# A nanobody against a DUF1934 protein, one mutation at a time

The surface we are going to look at belongs to a DUF1934 family protein from Savagea. It consists mostly of β-strands that display methionines, leucines, isoleucines and tyrosines, with more polar residues scattered among them and in the connecting loops. The binder covering it was a nanobody. The structures and the changes in binding described here all came from computation, and none was measured.

The target sequence: MEQAIQLKIRSLIQHPGHEPMIEYQKVAGTLFKKARSTYIRYDDRMSGEVIQTTLKVSERELVIFRKGAVTMKLPLTIGLRRAATYSNNGMNMQLESEAERLLVRREEDQYSIDVTYHLYANEDKLGTYELALTYTEATK

The starting nanobody: QVQLQESGGGLVQPGGSLRLSCAASGDITRFILGGWYRQSPGKQRELVATITRLGSTHHVYSVKGRFTISRENAKNAWYLQMNSLKPEDTGVYYCHALSGYLLSSWGQGTQVTVSS

Co-folded model of the target and the binder:
């Protein structure tokens, strides 16, 4: 069953030769559980565009799906470089992702997800990304 | 907002050469990947080449050995040197930039026509 949640999100983007970019967001989202996965959906506004983002959370994997201004599927597994897909206006790009850190915590009704990952194009590192989310389940 | 402007297109005979330029302006400080795409009449826009901020390049098979993407240090500009041009290279060439937020910016395009 879907439930409404409030999300606190910290996003960090690190590129070679630049100061880190950090963004904080408080957004409404939805949570639902299906099979052995938890799905979290929200609108990401970090870029200035509205991008629907869905996180599929399982014990050893996080998959980020994005729709809107971009279409993206980003599978994140610790220590494993995975193929990722990206398209914009019908133009496709092959990227690769590798998670350095993935931590999913539950303390009572408070949940947190922390991931650090690297993106690659043409075997070169584009940058390092951190995503930290916290939320409380509304049903008590 | 990032703005991209292409230049250097034109009409050339088969076997000839052209050099395309892409100048980036505006809030460009965070782009991570530059590129060139092309679109032939009636077809979808396709990748030609990419270059990272550190200068690593990728070229699609159909242009490898004939086209070279490059960038100029200290400038927000990249180039496409096109040699040994063929009629099938005809199309509108668009420059592309990918931001650190993974958003795309596109130029308005420059026409390249390869014909006798």
């Amino acid at each position: 069953m879907e439930q409404a949640i409030q999300l606190k999100i910290r996003s960090l983007i690190q590129h070679p030769g630049h100061e880190p970019m950090i963004e904080y967001q408080k957004v409404a989202g939805t949570l639902f559980k299906k099979a052995r996965s938890t799905y979290i959906r929200y609108d990401d506004r970090m870029s200035g565009e509205v991008i629907q983002t869905t996180l599929k959370v399982s014990e050893r994997e996080l998959v980020i799906f994005r729709k809107g201004a971009v279409t993206m599927k980003l599978p994140l597994t610790i220590g494993l470089r995975r193929a990722a897909t990206y398209s914009n206006n019908g133009m496709n790009m092959q990227l690769e992702s590798e998670a350095e850190r993935l931590l999913v915590r539950r303390e009572e009704d408070q949940y947190s997800i922390d991931v650090t990952y690297h993106l690659y194009a043409n075997e070169d590192k584009l940058g390092t990304y951190e995503l930290a989310l916290t939320y409380t389940e509304a049903t008590k | 907002q990032v703005q991209l402007q292409e230049s250097g297109g034109g009409l050339v005979q088969p076997g000839g050469s052209l050099r395309l330029s892409c100048a980036a302006s505006g809030d460009i400080t965070r782009f991570i990947l530059g590129g060139w795409y092309r679109q032939s009449p009636g077809k979808q826009r396709e990748l030609v080449a990419t270059i990272t901020r550190l200068g690593s390049t990728h070229h699609v098979y159909s242009v490898k050995g004939r086209f070279t993407i490059s960038r100029e240090n200290a400038k927000n500009a990249w180039y496409l040197q096109m040699n040994s041009l063929k009629p099938e290279d005809t199309g509108v060439y668009y420059c592309h930039a990918l931001s650190g937020y993974l958003l795309s910016s596109w130029g308005q395009g420059t026409q390249v026509t390869v014909s006798s």

Residues are numbered sequentially along each chain, without an antibody numbering scheme. At the outset, the nanobody's CDR3 lay across target residues including I13, M72, Y86 and L119. CDR2 met the target's N122 and D124 and reached over to H18, CDR1 touched H15, M21 and L126, and several framework side chains gathered around the target's M91. Each step made one mutation in the parent, meaning the best design up to that point.

## CDR3 beside the target's V70

Introduced into the parent, L103M produced no net change in predicted binding. The leucine had rested against the target's S47, E49, A69 and V70, and methionine covered nearly the same patch, exchanging A69 for I51. The two side chains are hydrophobic and similar in volume, which probably made them interchangeable here. The parent kept L103.

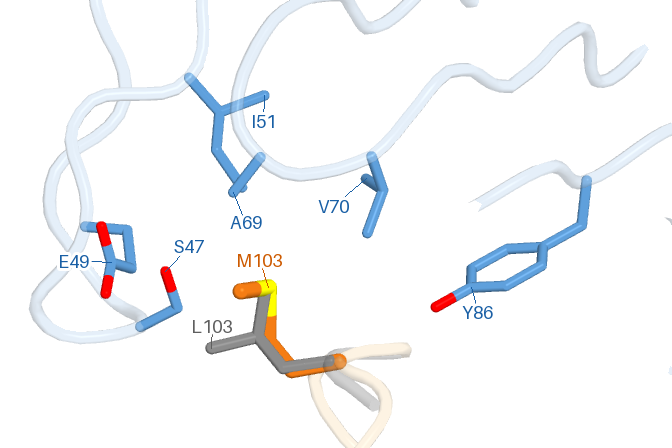
L103M near the target's S47, E49, I51, A69 and V70, with the old side chain in gray, the new one in orange and target residues in blue. Each close-up shows one of several predicted models, with close polar atoms joined by dashes; the discussion ignores those that don't recur across predictions.

## CDR2 and the target's loops

For H58Y, the model returned impaired binding. This CDR2 histidine had leaned on the target's N122, whereas tyrosine only grazed it. The binder's T52 picked up a contact with the target's L126, but that evidently did not compensate. The larger ring may have been a poorer fit beside the asparagine, and H58 stayed.

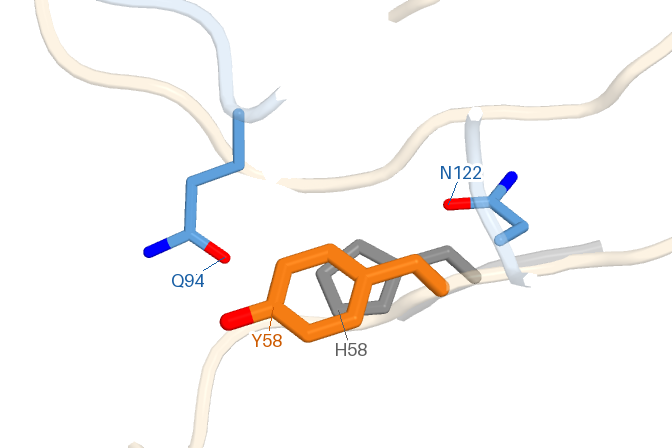
H58Y, shown with the target's Q94 and N122.

From what the model said, R53G likely had no effect on binding. The arginine, also in CDR2, had lain against the target's H18 and hydrogen-bonded to it, while glycine made no lasting contact. The backbone hydrogen bond from the binder's G100 to the target's Y129 disappeared too, and the binder's L54 settled against the target's P16. Perhaps that contact offset the losses, or perhaps the bond to H18 was worth little in competition with water. R53 remained.

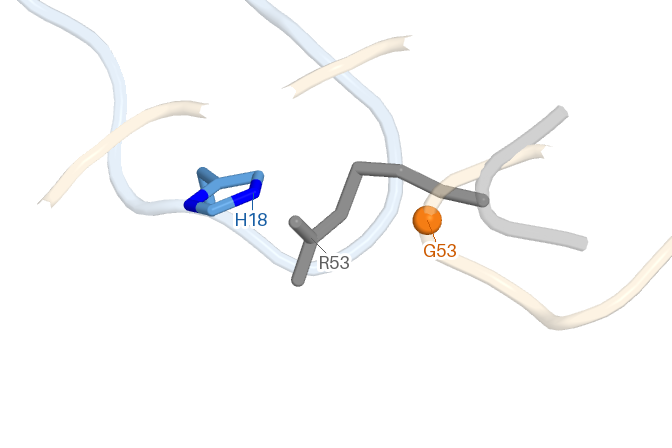
R53G, shown with the target's H18.

## CDR3 over the target's I13 and E23

The predicted effect of Y101R on binding was positive. Tyrosine had sat against the target's I13, M21, M46 and S47. Arginine kept the contact with I13, let go of the others and reached the target's E23, forming a salt bridge. Elsewhere, the binder's R53 gained a hydrogen bond to the backbone of the target's P16.

Arginine has a hydrocarbon stem and a positive tip, a plausible match for an isoleucine beside a glutamate, although this step could not separate the benefit of adding arginine from that of removing tyrosine. The Y101R variant became the parent.

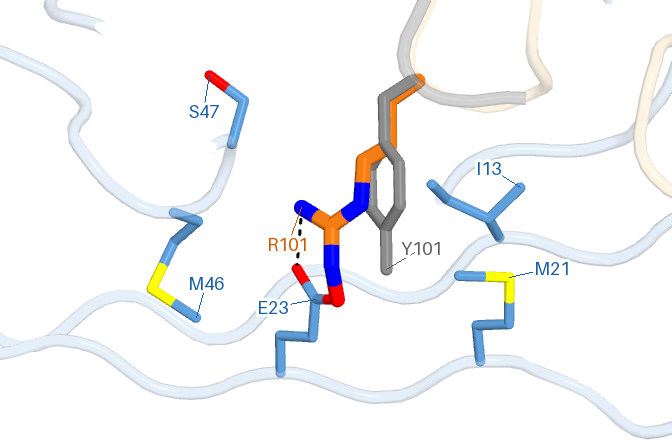
Y101R among the target's I13, M21, E23, M46 and S47.

## CDR1 and CDR2 around the target's A121 and N122

Placed in this new parent, G34T produced a gain in computed binding. Neither glycine nor threonine at this CDR1 position made a persistent contact with the target, so direct contacts did not explain the result. The only gain was at a distance, where the binder's S56 came to rest on the target's D124. Threonine favors an extended backbone and is much less flexible than glycine, so it may have steadied the nanobody itself. G34T was carried forward alongside Y101R.

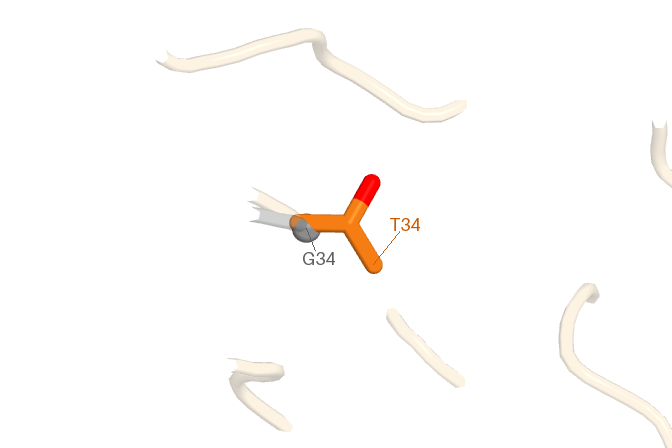
G34T, with no target residue near enough to be drawn.

The model's answer for I51T was essentially unaltered binding. The CDR2 isoleucine had only brushed the target's N122, and threonine had no regular partner on the target. Around it, the binder's L33 lost its contact with the target's A121, and its T50 and T52 lost interactions with N122. In return, the binder's L54 met the target's P16 and its S56 hydrogen-bonded to D124. These shifts apparently balanced out, and the parent kept I51.

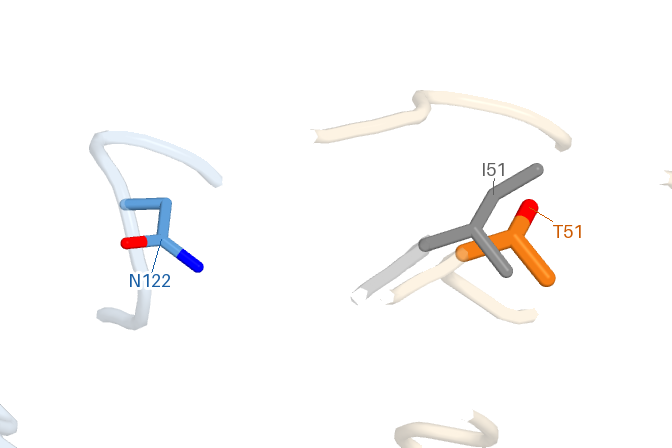
I51T beside the target's N122.

According to the model, L33E likely diminished binding, and by a large margin. The CDR1 leucine had been in contact with the target's A121. With glutamate there, the nanobody could not be placed reliably on the target, so we had no new contacts to read. One reasonable inference is that a carboxylate was too costly to bury against a small nonpolar side chain. L33 was retained.

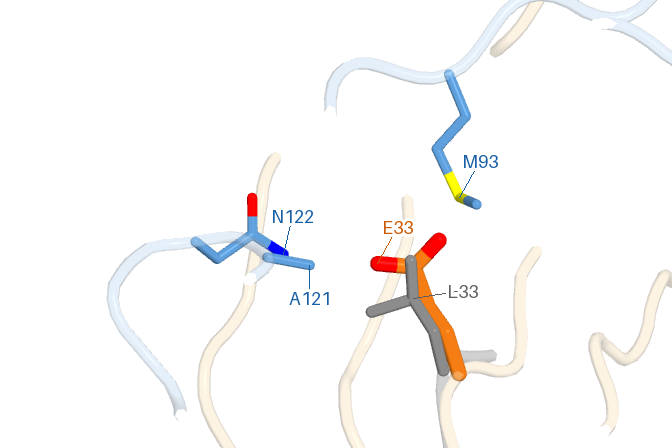
L33E, shown with the target's M93, A121 and N122.

The computed effect of T57Y was negative. This CDR2 position hardly engaged the target in either form: threonine skimmed N122, and tyrosine skimmed D124. The losses appeared at other binder residues. T52 came away from the target's N122, S56 lost its backbone hydrogen bond to the same asparagine, and W106 lost contact with the target's N89. The bulky ring may have disturbed the way its neighbors were seated, and the mutation was dropped.

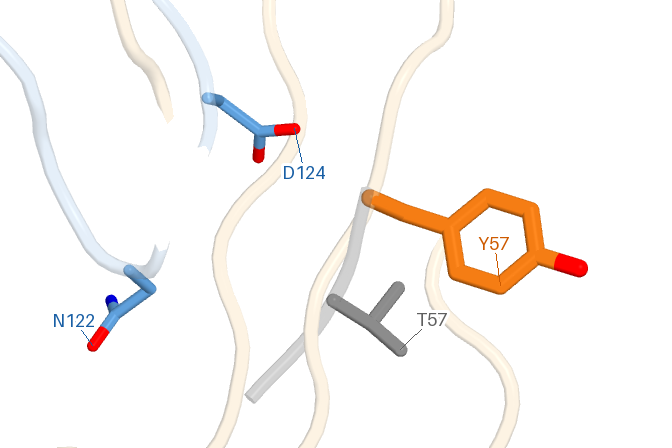
T57Y near the target's N122 and D124.

## The base of CDR3 at the target's Y86 and N88

Introduced into the parent, S104W produced a loss in predicted binding. Serine had hydrogen-bonded to the target's Y86 through both its backbone and its side chain, while touching N88. Tryptophan spread over the target's Y86, N88, M91 and M93, but those hydrogen bonds were gone. The binder's H96 also lost the target's M91, and its W106 lost N89.

So the bigger side chain touched more of the target and still fared worse, probably because it gave up well-placed polar bonds and crowded its neighbors. S104 stayed.

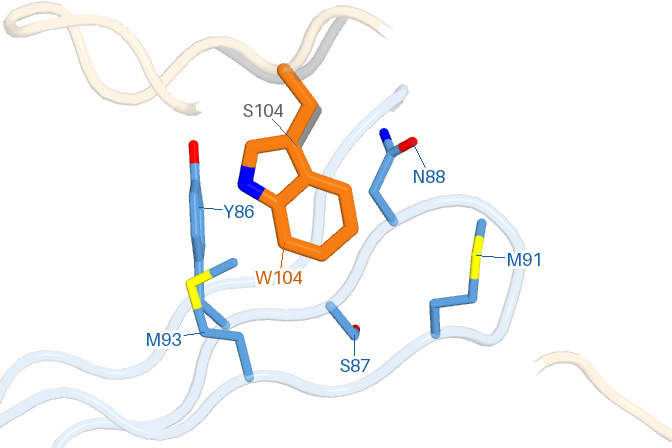
S104W against the target's Y86, N88, M91 and M93.

## The CDR2 turn at the target's N122 and D124

For S56G, the model reported improved binding. Serine had hydrogen-bonded with the target's N122 and rested against D124. Glycine used its backbone to bond to both residues, and the binder's T50 gained a backbone hydrogen bond to N122, although its W106 slipped off the target's N89.

Glycine can adopt backbone angles that are strained for other residues, which may have let this turn fit more closely against the target. S56G joined Y101R and G34T in the parent.

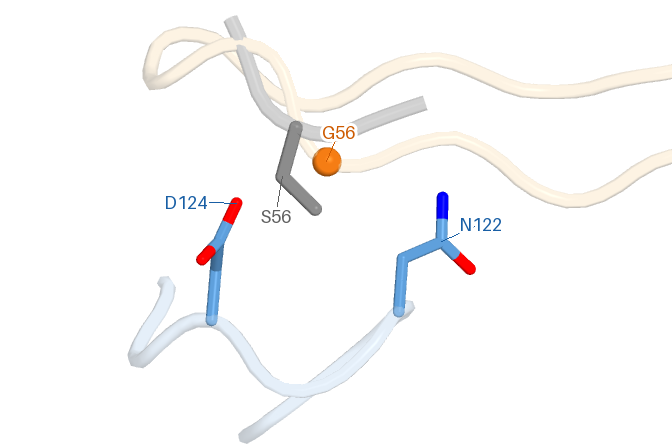
S56G beside the target's N122 and D124.

## CDR3 across the target's strands

Tried in this updated parent, L103M likely had no effect on binding, as the model saw it. Leucine now touched only the target's V70, and methionine touched both V70 and S47. The outcome matched the earlier one, which suggested that this patch accepted either hydrophobic side chain about equally. The leucine was kept.

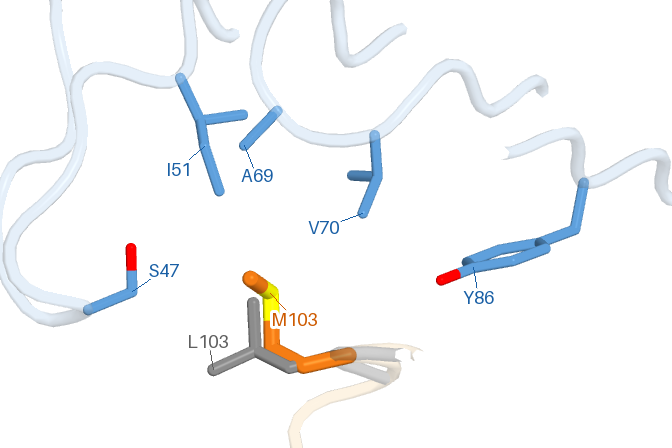
L103M, shown with target residues including S47 and V70.

The modelled effect of R101L was neutral. Leucine gave up the salt bridge with the target's E23, kept I13, and added M21, M46 and S47. Next door, the binder's L102 gained the target's V70 and its L103 gained S47.

The salt bridge was therefore dispensable in the model, with nonpolar contact apparently able to replace it. Yet leucine touched the same residues as the original tyrosine, so the list of partners did not explain why tyrosine had trailed arginine. Shape may have mattered, as may the intervening mutations. The parent kept R101.

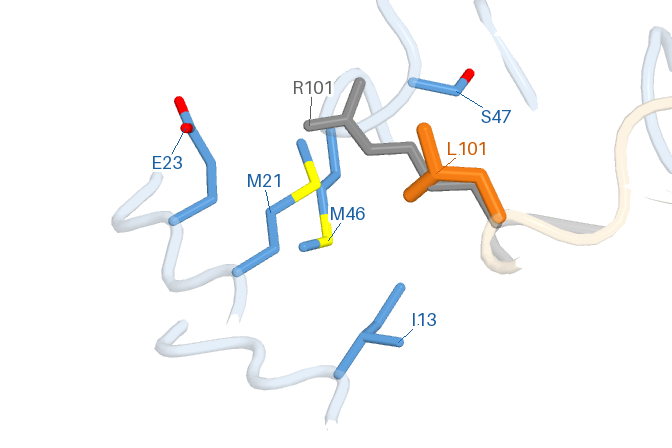
R101L among the target's I13, M21, E23, M46 and S47.

Made in the same parent, R101K produced no net change in expected binding. Lysine preserved the salt bridge with the target's E23 but lost I13. The binder's L103 gained the target's S47, while its R53 met H15 and moved its hydrogen bond from the backbone of the target's P16 to that of L126. Arginine, lysine and leucine thus fared alike with different contacts, suggesting a position open to several non-aromatic side chains. R101 again remained.

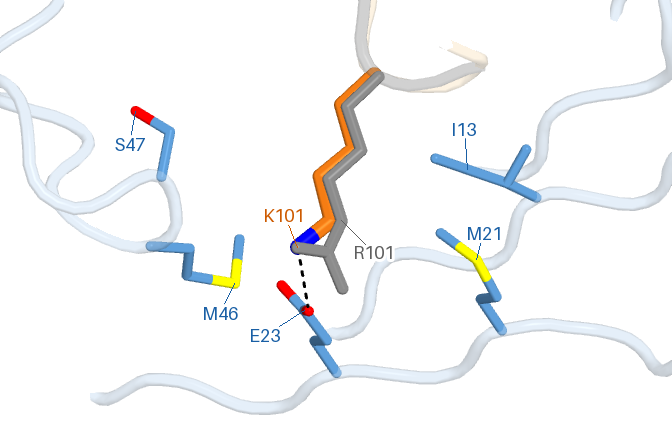
R101K, shown with the target's I13, M21, E23, M46 and S47.

The prediction for L102Y was severely impaired binding. Leucine had nestled against the target's M72 and L119, with its backbone hydrogen-bonded to Y86. Tyrosine kept all of that and also pressed on the target's M46 and Y86, while the binder's R30 gained a hydrogen bond and contact with the target's H18. The backbone bond from the binder's G100 to the target's Y129 was lost.

That bond had also vanished with R53G at no net cost, so it seemed unlikely to be the whole explanation. I would infer that a long, rigid ring with a hydroxyl fitted poorly in a hydrophobic site that suited leucine. L102 was retained.

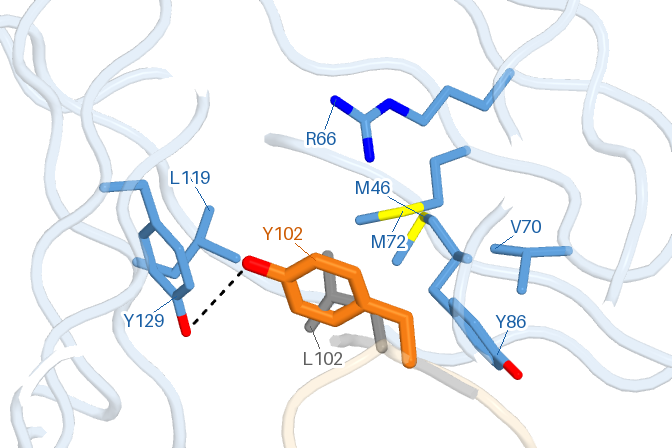
L102Y among the target's M46, M72, Y86, L119 and Y129.

## CDR2 along the target's A121 to L126

Judging by the model, T52F likely diminished binding a great deal. Threonine had been tucked against the target's A121, N122, D124 and L126, with a hydrogen bond to D124. Phenylalanine touched only D124 and L126, and lacked that bond. The binder's L33 also lost the target's A121, and its T50 lost its hydrogen bonds to N122.

New contacts from the binder's R53, R101 and L102 to the target's H15, E23 and Y86, respectively, did not make up the difference. The ring probably wedged CDR2 away from a segment it had fitted closely. The parent kept T52.

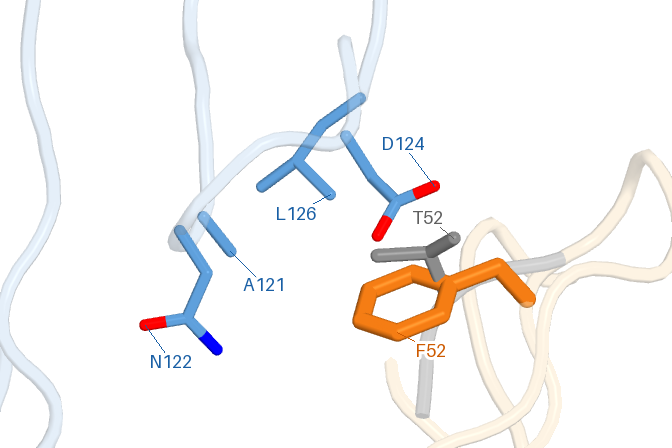
T52F against the target's A121, N122, D124 and L126.

## The interface as a whole

The top-ranked design in the series carried G34T, S56G and Y101R. It was predicted to bind far better than the starting nanobody, and its interface was modelled with confidence.

Its sequence: QVQLQESGGGLVQPGGSLRLSCAASGDITRFILTGWYRQSPGKQRELVATITRLGGTHHVYSVKGRFTISRENAKNAWYLQMNSLKPEDTGVYYCHALSGRLLSSWGQGTQVTVSS

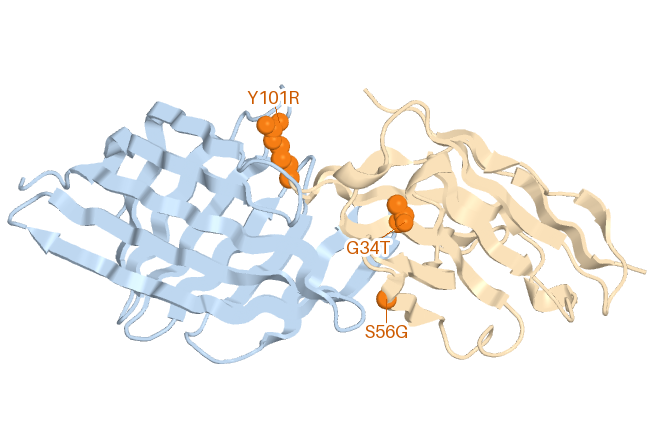
The whole final complex, with the target in pale blue, the binder in pale orange and the side chains that differ from the start as orange spheres.

So what did this target want from a binder? Along its A121 to L126 segment, the predictions favored a close fit rich in hydrogen bonds. On the nanobody, that meant small polar threonines at 50 and 52, glycine at 56, histidine over tyrosine at 58, and a nonpolar leucine at 33. Threonine was preferred to glycine at 34, even without a steady target contact.

Across the strands, the predictions favored leucine at binder position 102, against the target's M72 and L119, and a small hydrogen-bonding serine at 104, against Y86. Binder position 101 did equally well with arginine or lysine reaching the target's E23, or with leucine covering the nonpolar patch nearby, and position 103 took leucine or methionine. The framework's Y37 and W106 covered the target's M91, though neither was varied.

The changes to avoid, on these predictions, were a negative charge at binder position 33 and large aromatic replacements at 52, 57, 58, 102 and 104, with the heaviest penalties at 33, 52 and 102.